The binder covers a surface of helix, strands and loops on a cysteine proteinase inhibitor from a flowering plant. That surface combines a hydrophobic patch with several acidic side chains.

Target: MLQAVATNDPVVQDAADHAVKTIQQRSNSLLPYELKEIVHANAEVLEDFAKLNMVLKVKRGDKEEKFEVEVHHKNEGTYHVNHMEQDHS

Starting antibody Fv: VH: QVQLVQSGAEVKKPGASVKVSCKASGYNAKNGRINWVRQAPGQGLEWMGWIAITFGIANYAQKVQGRVTMTADTSTSTAYMDLRSLRSDDTAVYYCARHIKYYEGGERVTTAVWGQGTTVTVSS VL: DIVMTQTPLSLSVTPGQPASISCKSSQSLLDDDGDTKLYWYLQKPGQPPQLLIYELSKRYSGVPDRFSGSGSGTDFTLKISRVEAEDVGIYYCMQRPHHSATFGQGTKVEIK

Residues are numbered sequentially along each chain. Binder residues are marked VH or VL, and all others belong to the target. Every structure and outcome here is computed, not measured.

At the start, VH F55 rests on the patch around V5, V11, V45 and L52, while basic binder residues face E47 and D48. Each design is built on and compared with the reference, the best design so far.

The binder with H to D at VL position 99 is predicted to outbind the reference. The aspartate keeps the hydrogen bond to the M1 backbone and now packs against M1, while VH K101 gains a backbone bond to E47. These gains may outweigh trading a hydrogen bond with E44 for a nearby like charge. This design becomes the reference.

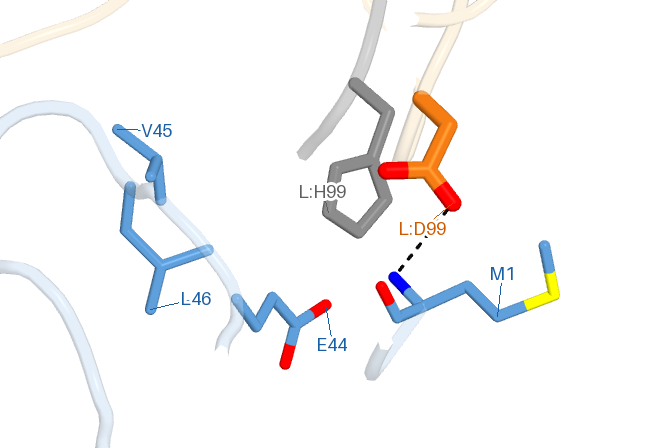
H to D at VL position 99 near M1, E44, V45 and L46, with the old side chain gray, the new one orange and target residues blue. The close-ups each come from a single predicted structure, whose polar contacts are dashed; the discussion ignores those that don't recur across predictions.

H to N at VL position 98 disfavors binding in the prediction. Neither side chain makes steady contact with the target, but neighboring VL D99 loses its bond to M1, suggesting an indirect effect on the loop.

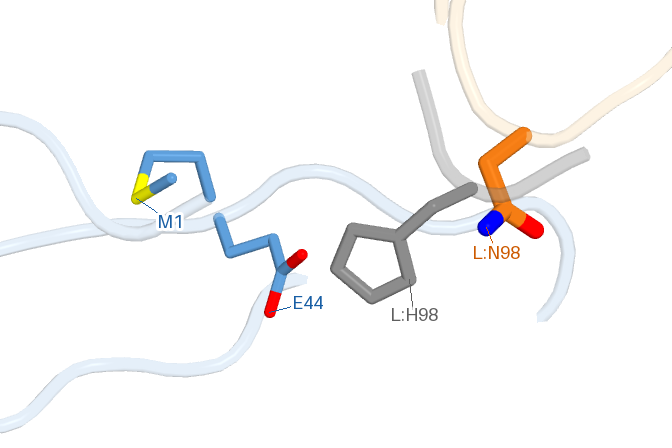
H to N at VL position 98, with M1 and E44.

As for N to I at VH position 31 with Y to F at VH position 102, the binder is expected to bind far worse. Both new residues still lie against N75, but isoleucine cannot hydrogen-bond to its backbone as asparagine does, and VH F55 loses touch with A50. Either edit could be responsible.

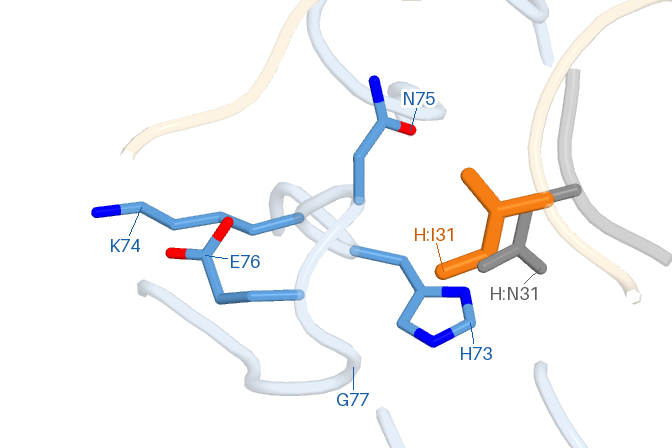
N to I at VH position 31, beside target residues H73 to G77.

With Y to F at VH position 27 and R to N at VL position 96, predicted engagement wanes sharply. Phenylalanine lacks the hydroxyl and loses the bond to the E76 backbone. Asparagine offers E47 only a neutral hydrogen bond, where arginine provides both packing and a salt bridge.

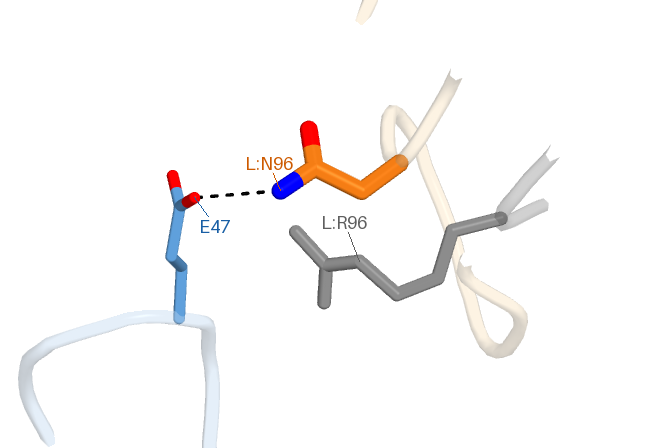
R to N at VL position 96, with E47.

N to Q at VH position 31 with K to R at VH position 101 yields a binder modelled to grip about as firmly as the reference. Glutamine packs on N75 without bonding to its backbone. Arginine preserves lysine's contacts and adds a salt bridge to D48, but VL Y39 loses its bond to E47. Gains and losses may cancel, and neither edit is kept.

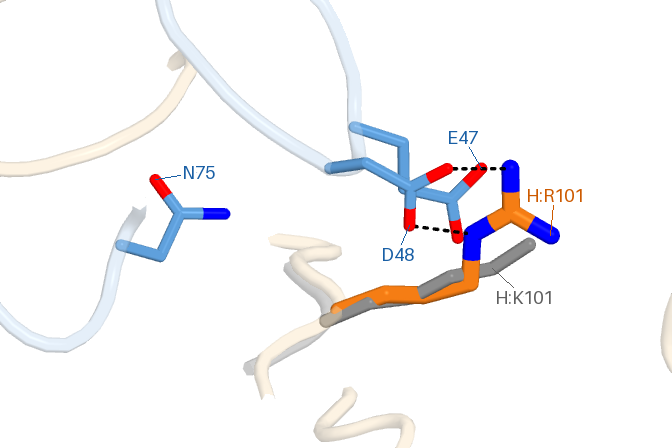
K to R at VH position 101, with E47, D48 and N75.

Here's what R to H at VH position 108 and D to W at VL position 99 do together: they lower predicted affinity. Histidine, shorter and mostly uncharged, gives up the salt bridge to D48. Tryptophan, despite its bulk, finds no steady contact to replace those with M1.

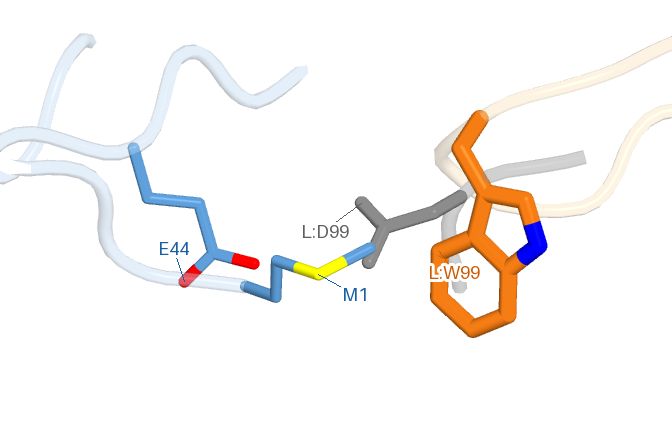
D to W at VL position 99, with M1 and E44.

The binder with K to S at VH position 101 and Y to L at VH position 102 is predicted to fall far short of the reference. Serine only grazes D48, losing lysine's salt bridge to E47 and the backbone bonds to E47 and N75. Leucine leaves N75 and merely brushes E76. The extensive losses at 101 are the likelier cause.

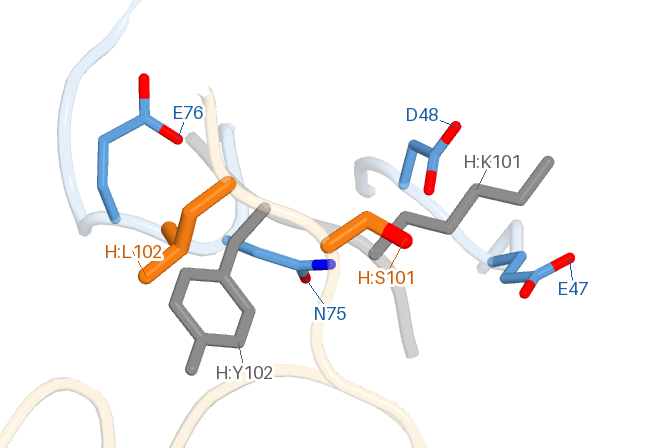
K to S at VH position 101 and Y to L at VH position 102, with E47, D48, N75 and E76.

R to G at VL position 96 strongly disfavors computed binding. Without a side chain, both the packing and the salt bridge with E47 vanish, and a new hydrogen bond from VH H99 to E47 does not compensate. This lone edit, like the earlier asparagine, points to a need for a long, positive side chain here.

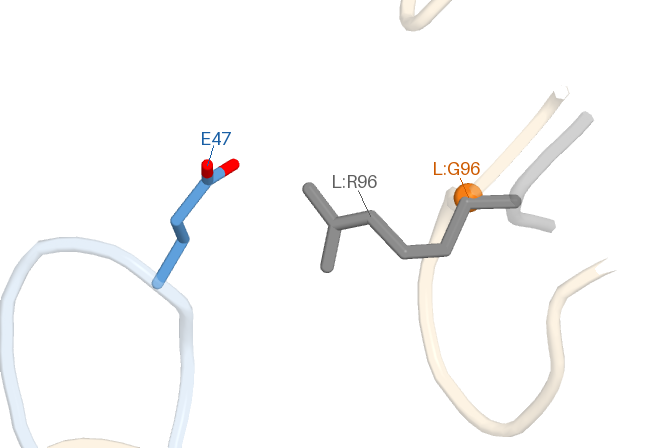
R to G at VL position 96, with E47.

As for R to P at VH position 33 with K to G at VH position 101, the binder ends up binding worse in the model. Proline still touches V45 but cannot donate a hydrogen bond to its backbone. Glycine keeps the backbone bonds to E47 and N75 while losing the salt bridge and packing. Two positive charges thus leave an acidic interface.

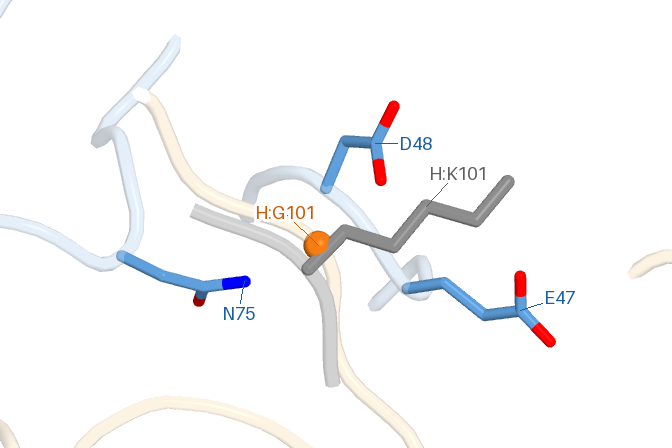
K to G at VH position 101, with E47, D48 and N75.

With N to Q at VH position 31 and Y to I at VH position 102, predicted engagement intensifies. Glutamine again packs on N75, isoleucine only skims N75 and E76, and VH K101 loses its salt bridge to E47. The contacts do not explain the gain. Both edits enter the reference.

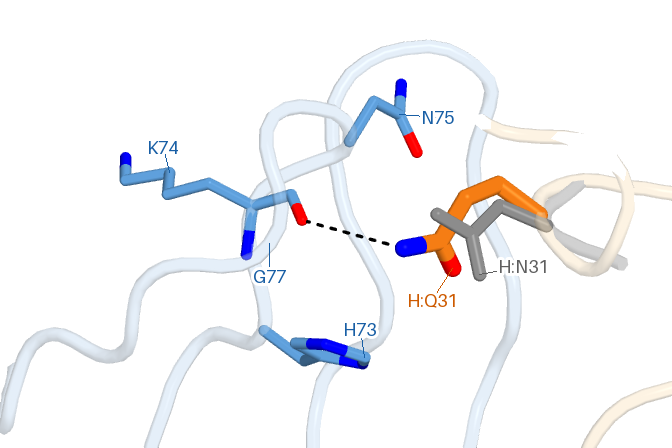
N to Q at VH position 31, with H73, K74, N75 and G77.

A to D at VH position 112 yields a binder expected to grip less firmly. Neither residue contacts the target steadily, and the only contact change is added packing of VH I102 on E76. The cost may lie within the antibody, perhaps in how this loop's base tolerates a charge.

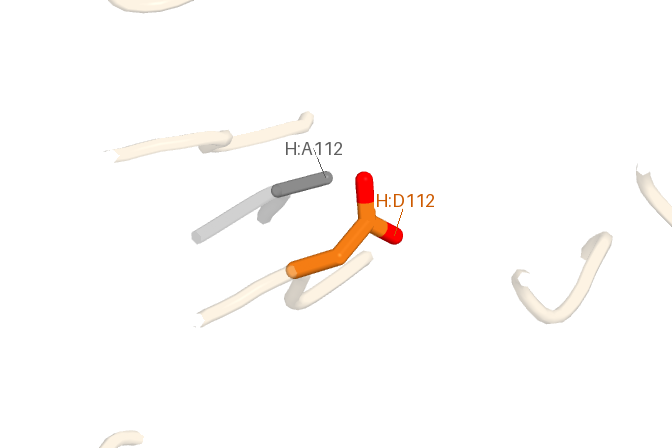
A to D at VH position 112, with no target residue close enough to show.

Here's what R to Y at VH position 33 and I to S at VH position 57 do: they greatly lower predicted affinity. The reference uses these positions to hold V45 and pack on Q3. The edited binder cannot be placed reliably on the target, so its new contacts are unknown.

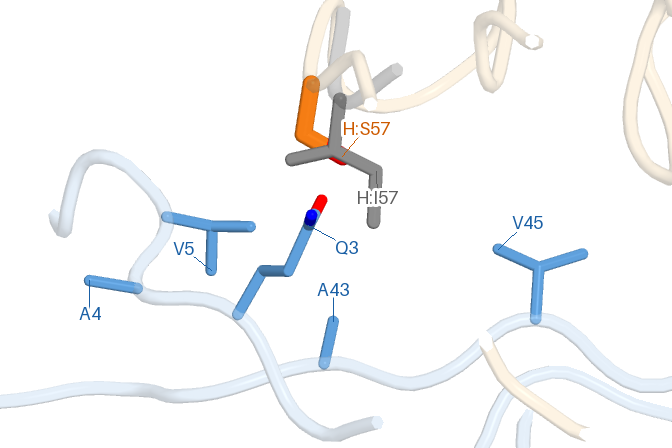
I to S at VH position 57, with Q3, A4, V5, A43 and V45.

The binder with Y to I at VH position 27 and R to K at VH position 108 roughly matches the reference in the prediction. The tyrosine has only marginal contact with E76 in this reference, so little is lost there. Lysine retains the salt bridge to D48, though not the packing, suggesting that charge is what counts. The reference stays.

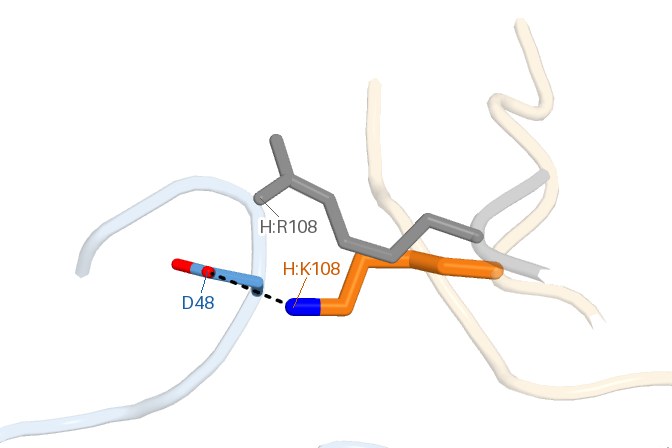
R to K at VH position 108, with D48.

R to L at VH position 33 with Y to R at VH position 103 disfavors modelled binding. Like proline, leucine packs on V45 without the hydrogen bond. The new arginine keeps the main-chain bond to E76 but loses tyrosine's packing against it.

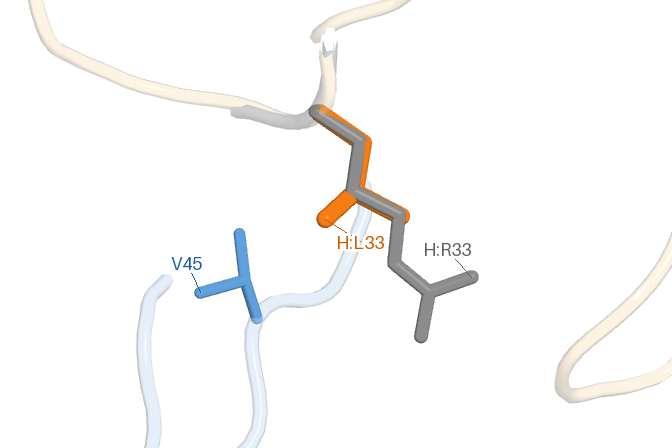
R to L at VH position 33, with V45.

As for I to M at VH position 102 with T to D at VH position 111, the binder is predicted to bind better. Flexible methionine packs on E76, which isoleucine only skims, while the aspartate makes no steady target contact. VH K101 now bridges to both E47 and D48, and VH N28 bonds to the N75 backbone. The loop may be better seated, though neither edit can be credited alone. Both join the reference.

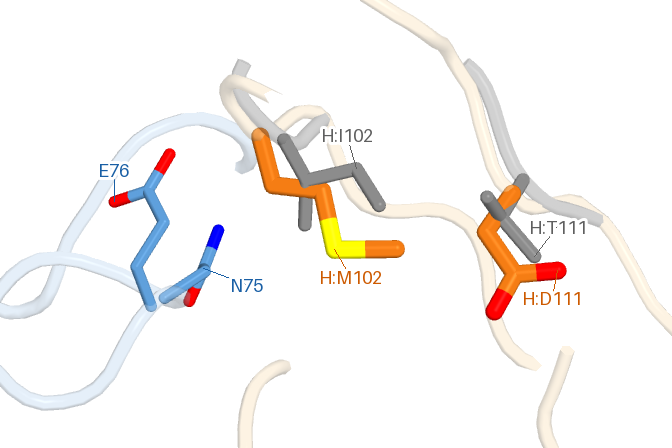
I to M at VH position 102 and T to D at VH position 111, with N75 and E76.

With Q to N at VH position 31 and A to F at VH position 112, computed engagement wanes. Asparagine bonds to the backbone of N75, where glutamine reaches that of K74. Phenylalanine makes no steady target contact, and the bonds from VL Y39 to E47 and VL D99 to M1 disappear. Since aspartate also fares worse at 112, that position may prefer a small, neutral residue.

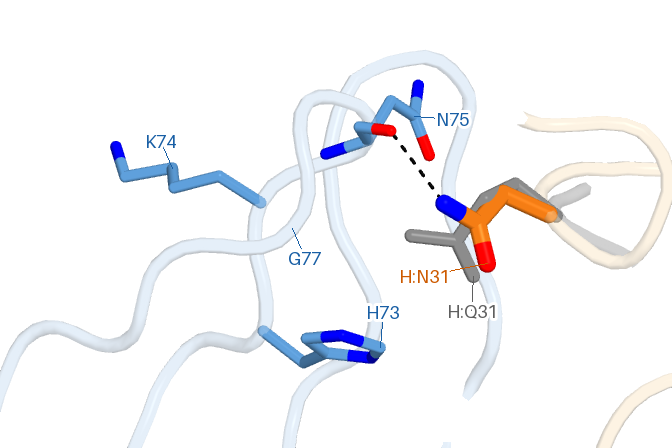
Q to N at VH position 31, with H73, K74, N75 and G77.

The best design carries VH Q31, M102 and D111 and VL D99. It is predicted to bind far better than the start, with a confidently modelled interface.

Final design: VH: QVQLVQSGAEVKKPGASVKVSCKASGYNAKQGRINWVRQAPGQGLEWMGWIAITFGIANYAQKVQGRVTMTADTSTSTAYMDLRSLRSDDTAVYYCARHIKMYEGGERVTDAVWGQGTTVTVSS VL: DIVMTQTPLSLSVTPGQPASISCKSSQSLLDDDGDTKLYWYLQKPGQPPQLLIYELSKRYSGVPDRFSGSGSGTDFTLKISRVEAEDVGIYYCMQRPHDSATFGQGTKVEIK

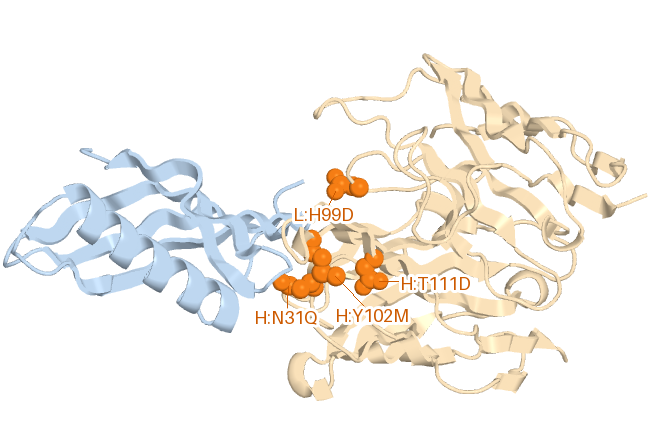
The final complex, with the target pale blue, the binder pale orange and side chains that differ from the start as orange spheres.

Against this target, the predictions favor positive side chains around E47 and D48: arginine at VL 96, and lysine or arginine at VH 101 and 108. VH 33 appears to need arginine's ability both to pack on V45 and to bond to its backbone, although it is only edited in pairs. Aromatic VH F55, never edited, covers the hydrophobic patch, with VH I57 alongside.

At the edges, the favored combination has glutamine at VH 31 by K74 and N75, methionine at VH 102 on E76, aspartate at VH 111, and aspartate at VL 99 against M1. The predictions argue against stripping the basic residues, adding bulk at VL 99, or assuming that positions without target contact, such as VL 98 and VH 112, are free to change.